Target, D-alanine--D-alanine ligase from Pseudomonadota: MLPGSIGGQFVDVESGQPLAVIDVVFPLIHGAFGEDGALQGVLRMLAVPFVGADVLSSAACMDKDVTKRLLRDAGIAVAPFRVLSRGESLSFTEAADQLGLPMFVKPANQGSSVGVSKVSDEAGFAAALALGFEFDHKLLIEQGIVGREVECAVLGNFDAQVSVCGEVIANDEFYAYDTKYLNGDQARIAIPAELPADLSDQVRDVALQAYKVLGCAGLSRVDFFVTEGRDIIINEVNTLPGFTSISMYPKLWQASGLSYAELIHRLIVLALERADQARLLKTEIFP

Starting minibinder, 64 residues: SIMSIEEVVDKYSDMDANDVEQETFYDPEEELVLIVVYFSNGLGEPVFLLIIRKMTEEEIEEYR

Modelled complex:
Amino acid sequence: MLPGSIGGQFVDVESGQPLAVIDVVFPLIHGAFGEDGALQGVLRMLAVPFVGADVLSSAACMDKDVTKRLLRDAGIAVAPFRVLSRGESLSFTEAADQLGLPMFVKPANQGSSVGVSKVSDEAGFAAALALGFEFDHKLLIEQGIVGREVECAVLGNFDAQVSVCGEVIANDEFYAYDTKYLNGDQARIAIPAELPADLSDQVRDVALQAYKVLGCAGLSRVDFFVTEGRDIIINEVNTLPGFTSISMYPKLWQASGLSYAELIHRLIVLALERADQARLLKTEIFP
Amino acid sequence: SIMSIEEVVDKYSDMDANDVEQETFYDPEEELVLIVVYFSNGLGEPVFLLIIRKMTEEEIEEYR
Repeated sequence: MLPGSIGGQFVDVESGQPLAVIDVVFPLIHGAFGEDGALQGVLRMLAVPFVGADVLSSAACMDKDVTKRLLRDAGIAVAPFRVLSRGESLSFTEAADQLGLPMFVKPANQGSSVGVSKVSDEAGFAAALALGFEFDHKLLIEQGIVGREVECAVLGNFDAQVSVCGEVIANDEFYAYDTKYLNGDQARIAIPAELPADLSDQVRDVALQAYKVLGCAGLSRVDFFVTEGRDIIINEVNTLPGFTSISMYPKLWQASGLSYAELIHRLIVLALERADQARLLKTEIFP
Repeated sequence: SIMSIEEVVDKYSDMDANDVEQETFYDPEEELVLIVVYFSNGLGEPVFLLIIRKMTEEEIEEYR
């Protein structure tokens, strides 16, 4: 049974009859529309409870520039970076002096690996900018981080919990890009990640902090680089991670003792709880 | 058609959509109606929504 509140009721304007009663929506989207807050905006205007991050959090997590600025302001480590908008100029020498080599050029508002280039020289830099600007009007140029790719699943609203850490293990540097793009079919996954227990706990704590800083609710997957020096660097926060039974996010919860069915039910309850709690907030000073 | 909520979520988290479709499933164990709606938005991107409502008393009796 679905606990909590009832949301989302439509009425035919001409007849006055209910068109549909909807208890909750579970977004299952494979595109930017569902990840950038646009879908959430529509559902919010319809007063329909829904699973996952709300408008602002979805948008903030989609834009790598906004994500990294919010995390940095909170003291959470991110790779050093520059932002470049279409029409601005930045020389290879200036970028390389600030960021070192290799650098990575990334569209601000695209999924992992889309339009991403590794840059080691000036010709490569020019090509990377040209390619990146095919996908966005704003790019990030980031310092290359050498580290293990670790991921945590986060689940909850005000009471969020973090899964065991998982690790994506690529066969080589080129394969790491293909792994992100190909949804992990081209790489090994280790769950739990083979990390010292104290480091694993620190990664999980950072995942929870980032989740709260970005205003996430329901679920997010937090992706890290963990360096040999034990630096914990956030790469991205994904508010609509792959959600098949064999996807990383549900597998992390299965390894933490929460079945796929239990996870789905928990997400539905969280969506209903958020909607119910939002209805209780005062919108006026006087009744 | 009968299908559990986890089977519906699993199936439709990994599908491409070419046409606008709507499919309805019943999960009697959870007493849920599961309505998958999928279409391309105005930019040609697929949109998949799982709409969930409780089964009515009549529907529960039908699957009893």

The binder's third strand pairs with a largely hydrophobic target strand running from Asp23 to Ile29. Its first helix lies against the target's Phe243–Ser245 loop and the target helix bearing Tyr260 and Ile264. All structures and binding outcomes here are computed, not measured. Each candidate is built on and compared with the running best, initially the starting design.

## Candidate 1

What happens to binding when the binder carries leucine in place of Asp10 and tyrosine in place of Leu50?

Prediction: It probably deteriorates. On the helix, Leu10 loses aspartate's hydrogen bonds to target Ser245 and Tyr260. On the strand, Tyr50 still meets target Phe26 and Leu28. Either the lost bonds or the bulkier ring could be responsible.

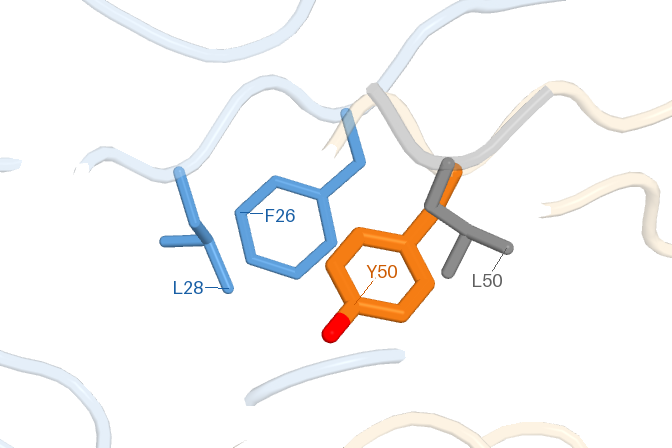
Tyrosine (orange) in place of Leu50 (gray), beside target Phe26 and Leu28 (blue). These views use one predicted model apiece and draw its polar contacts as dashes; some don't hold up in repeat predictions, and the text doesn't count them.

## Candidate 2

Could glycine in place of Glu6 and lysine in place of Leu50 weaken the interaction?

Prediction: Yes, likely by a lot. No reliable bound arrangement emerges. Glycine may loosen the helix where Glu6 meets target Tyr260 and Ala261, while lysine would bring charge against hydrophobic target Phe26 and Leu28.

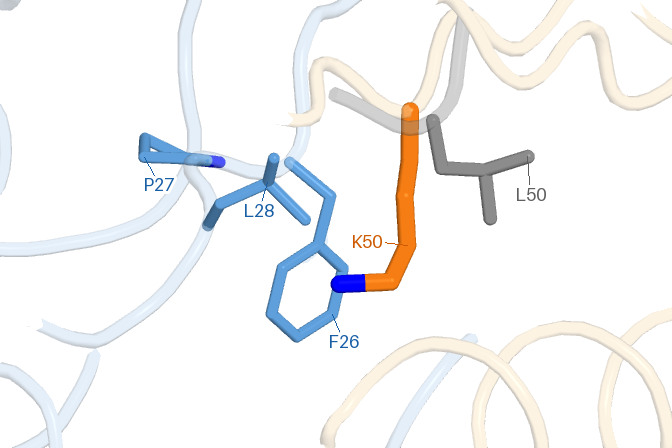
Lysine in place of Leu50, with target Phe26, Pro27 and Leu28.

## Candidate 3

What happens if we go with valine in place of Leu49 and glutamate in place of Leu50?

Prediction: Binding gets much weaker. The binder cannot be placed with confidence. The original leucines cover target Val25, Leu39, Phe26 and Leu28, so shortening one and charging the other plausibly undermines that packing.

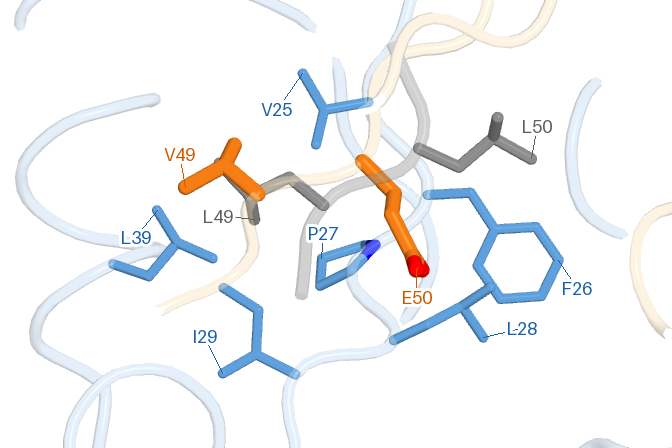
Valine and glutamate in place of Leu49 and Leu50, with target Val25–Ile29 and Leu39.

## Candidate 4

How does binding respond to leucine in place of Asp14 and tryptophan in place of Glu45?

Prediction: It probably deteriorates. Leu14 keeps the contact with target Thr244. Trp45 rests against target Phe33 but gives up glutamate's hydrogen bond to that residue's backbone, perhaps a poor exchange.

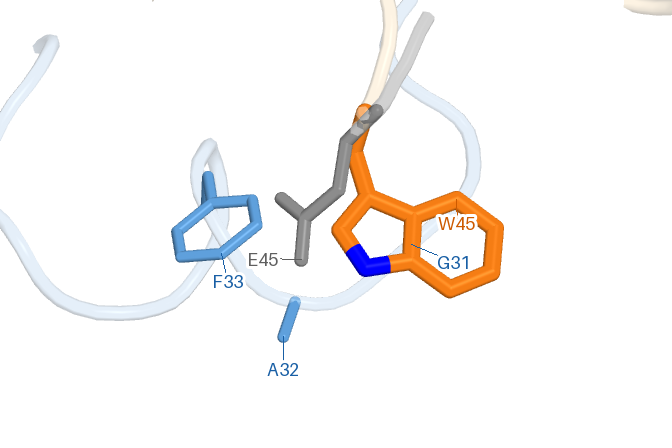
Tryptophan in place of Glu45, near target Gly31, Ala32 and Phe33.

## Candidate 5

Could tryptophan in place of Phe48 and aspartate in place of Leu49 weaken the interaction?

Prediction: Yes, they likely do. Trp48 adds packing and backbone pairing with target Ile29. Asp49 hydrogen-bonds to target His30 but lets go of target Leu39. The cost of a charge in hydrophobic surroundings may outweigh the added contacts.

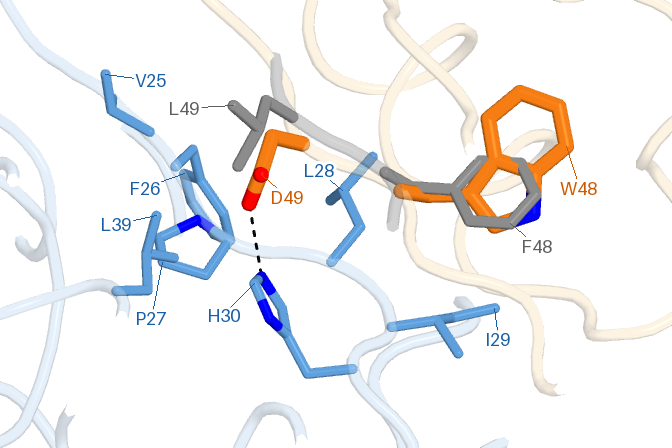
Tryptophan and aspartate in place of Phe48 and Leu49, with target Val25–His30 and Leu39.

## Candidate 6

What if we go with tyrosine in place of Val9 and aspartate in place of Leu32?

Prediction: Binding gets much weaker. The modelled complex is too uncertain to read. Tyrosine may crowd valine's spot against target Phe243 and Ile264. Leu32, on the second strand, has no steady target contact, so aspartate might instead disturb the binder's fold.

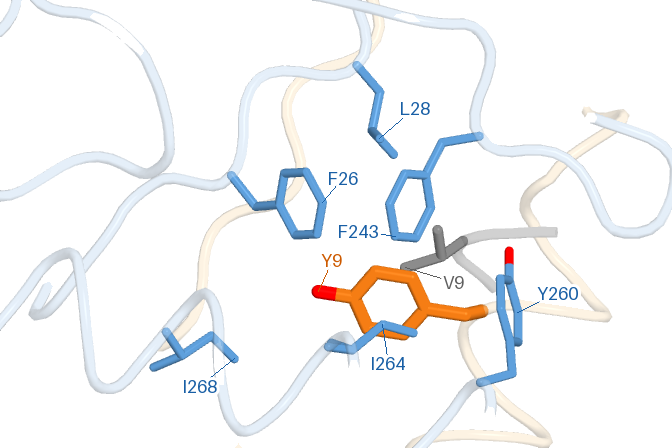
Tyrosine in place of Val9, among target Phe26, Leu28, Phe243 and Ile264.

## Candidate 7

What happens to binding with alanine in place of Asp14 and isoleucine in place of Phe48?

Prediction: It probably improves. Ile48 extends its packing and backbone pairing from target Leu28 to Ile29, perhaps because β-branched residues favor strands. Ala14 only grazes target Ile29 and Thr244, while binder Leu43 gains contact with target Phe33. Neither mutation can be credited alone, and both enter the running best.

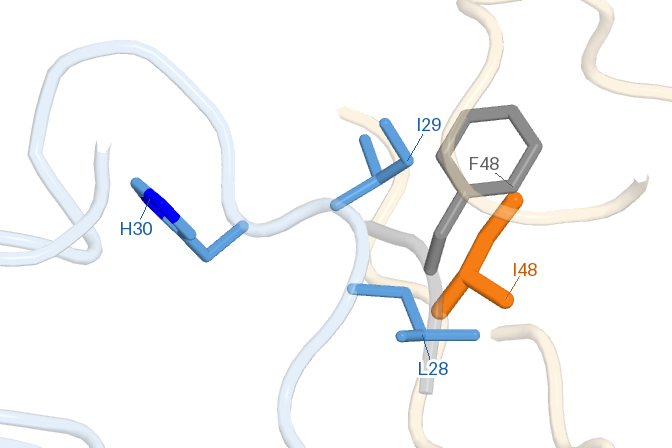
Isoleucine in place of Phe48, beside target Leu28, Ile29 and His30.

## Candidate 8

Could threonine in place of Glu6 and valine in place of Gln22 weaken the interaction?

Prediction: Yes, that is likely. Thr6 trades target Ala261 for Ile264, and binder loop residue 22 loses faint contacts with target Asp12 and Leu19. These small shifts do not clearly explain the decline.

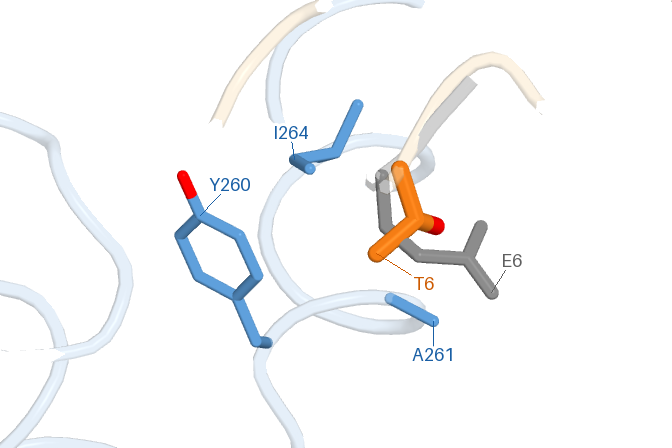
Threonine in place of Glu6, near target Tyr260, Ala261 and Ile264.

## Candidate 9

What happens if we go with valine in place of Glu6 and serine in place of Ala14?

Prediction: Binding is roughly unchanged. Val6 adds contact with target Ile264, while Ser14 remains at the fringe of the interface. Extra hydrophobic contact here seems to buy little, and neither mutation is kept.

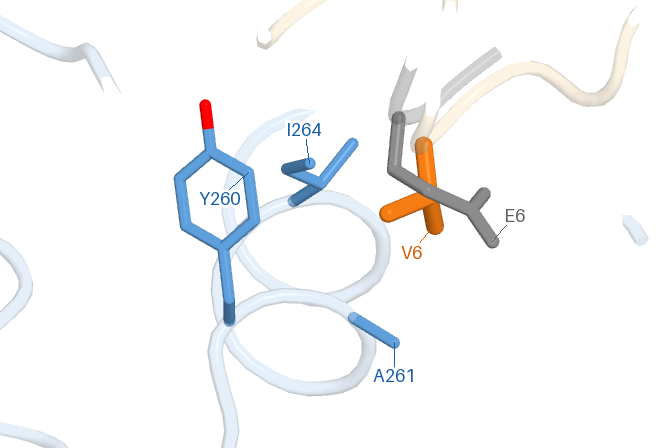
Valine in place of Glu6, near target Tyr260, Ala261 and Ile264.

## Candidate 10

How does binding respond to lysine in place of Pro46 and leucine in place of Ile51?

Prediction: It probably improves. Leu51 keeps target Ile22 and exchanges target Met1 for Phe10 and Val25, suggesting a better hydrophobic fit. Lys46 only brushes target Gly31, though removing proline may relax the strand. Binder Val9 also gains target Phe26. Both mutations join the running best, their separate effects unknown.

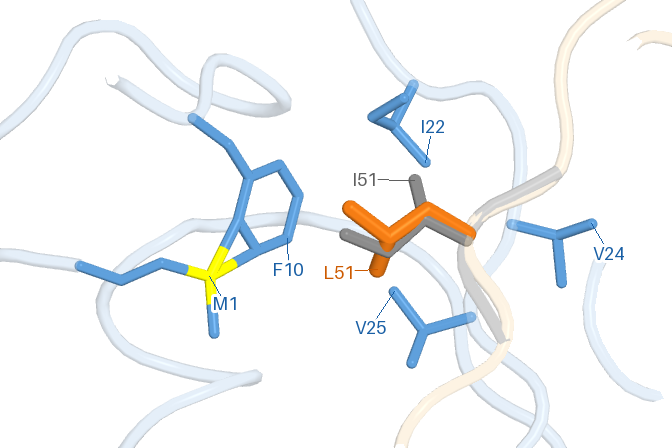
Leucine in place of Ile51, among target Met1, Phe10, Ile22 and Val25.

## Candidate 11

Could valine in place of Tyr12 and tryptophan in place of Ile52 weaken the interaction?

Prediction: Yes, likely severely. Val12 still touches target Leu28, and Trp52 reaches additional partners, target Phe26 and Ile264. However, binder Val9 loses target Phe26 and Leu28, and binder Ile48 loses its backbone bond to target Ile29. The large ring may wedge the surfaces apart.

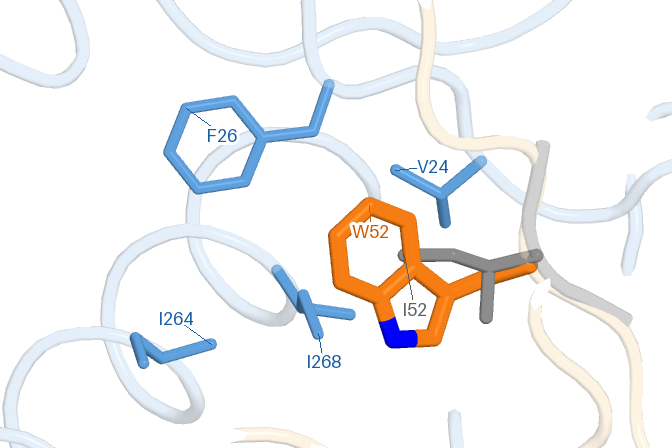
Tryptophan in place of Ile52, among target Val24, Phe26, Ile264 and Ile268.

## Candidate 12

What if we go with tyrosine in place of Glu30 and methionine in place of Leu50?

Prediction: Binding gets weaker. Tyr30, in a binder loop, settles against target His265, and Met50 keeps leucine's partners, but binder Val9 loses target Phe26. Flexible methionine may support this cluster less well.

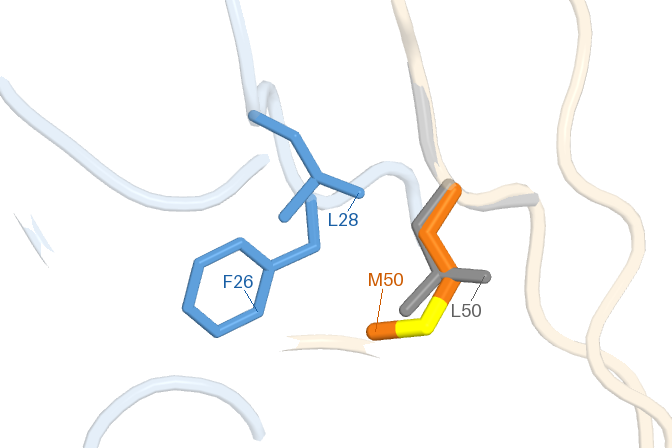
Methionine in place of Leu50, beside target Phe26 and Leu28.

## Candidate 13

What happens to binding with isoleucine in place of Val9 and tyrosine in place of Ile52?

Prediction: It probably deteriorates. Ile9 retains valine's contacts and Tyr52 adds packing against target Asp23, but binder Ile48 separates from target Ile29. The added bulk may strain the strand pairing.

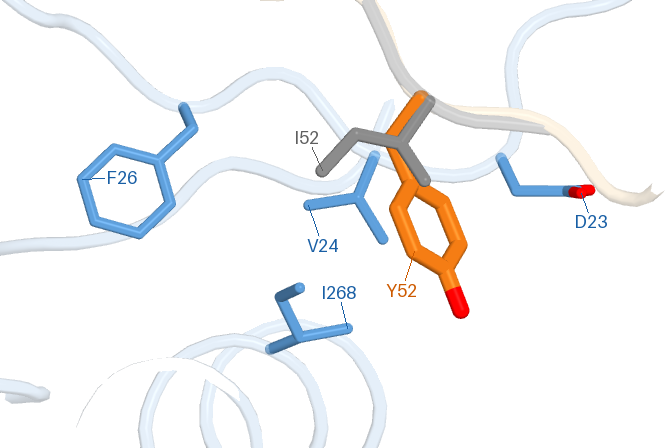
Tyrosine in place of Ile52, among target Asp23, Val24, Phe26 and Ile268.

## Candidate 14

Could serine in place of Glu6 and aspartate in place of Asn18 weaken the interaction?

Prediction: Unlikely; it should stay similar. Ser6 still meets target Tyr260 and Ala261, suggesting that glutamate's charge is dispensable. Binder loop residue 18 has no steady target contact either way. The running best stands.

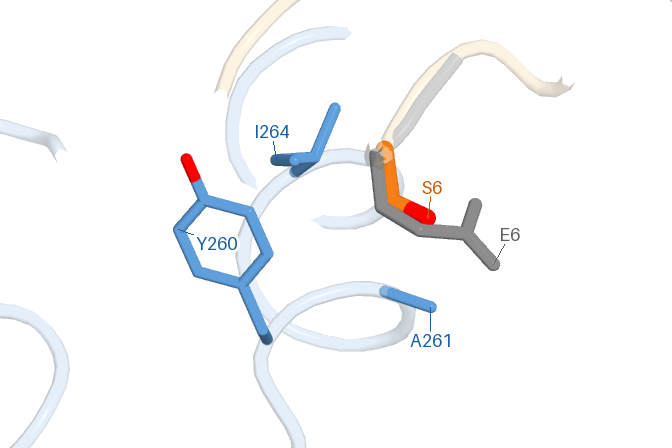
Serine in place of Glu6, near target Tyr260, Ala261 and Ile264.

## Candidate 15

What happens if we go with methionine in place of Lys46 and tryptophan in place of Ile48?

Prediction: Binding gets weaker. Met46 only skims target His30 and Gly31. Trp48 keeps its backbone bond to target Leu28 but loses the one to Ile29, along with packing on both. Tryptophan seems to fit this setting less well than isoleucine.

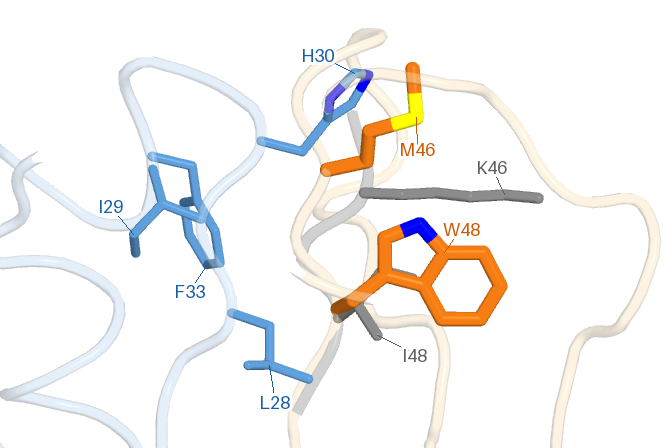
Methionine and tryptophan in place of Lys46 and Ile48, with target Leu28–His30 and Phe33.

## Candidate 16

How does binding respond to phenylalanine in place of Val9 and tyrosine in place of Arg53?

Prediction: It probably deteriorates sharply. Phe9 gains target Tyr260, and Tyr53 gains target Ile22 and Asp23. Yet binder Asp10 loses hydrogen bonds to target Tyr260 and the backbone of target Ser245, perhaps because the neighboring ring displaces the helix.

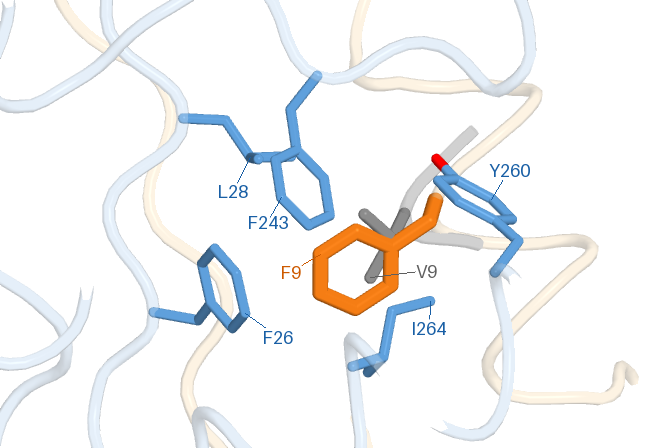
Phenylalanine in place of Val9, among target Phe26, Leu28, Phe243, Tyr260 and Ile264.

## What the predictions favor

The best design is candidate 10, carrying Ala14, Ile48, Lys46 and Leu51. Its modelled interface is confident, and it is predicted to bind far better than the start.

Its sequence: SIMSIEEVVDKYSAMDANDVEQETFYDPEEELVLIVVYFSNGLGEKVILLLIRKMTEEEIEEYR

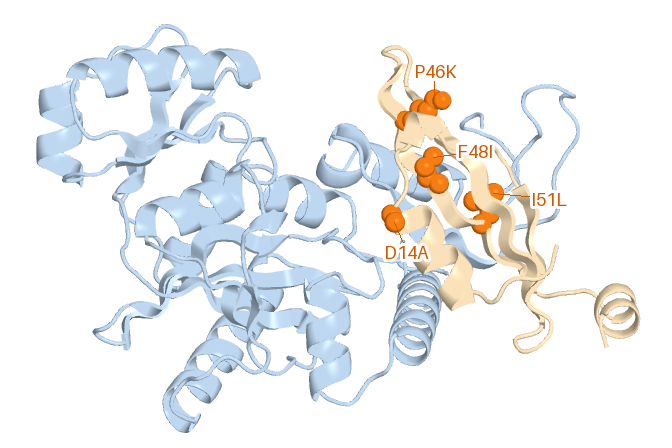
The final complex, with the target pale blue, the binder pale orange and the changed side chains as orange spheres.

The predictions favor a binder strand that pairs with the backbone of target Asp23–Ile29 and presents branched, aliphatic side chains: Ile48, Leu49, Leu50, Leu51 and Ile52. On the binder's helix, they favor compact Val9 against target Phe26, Leu28, Phe243 and Ile264, with Asp10 hydrogen-bonding to target Ser245 and Tyr260. Binder position 6 accepts glutamate, valine or serine, and position 14 alanine or serine.

Because mutations come in pairs, individual blame is uncertain. Still, the predictions argue against charge at binder positions 49 and 50, and against aromatic rings at 9, 48, 50 and 52, even where a ring reaches more of the target.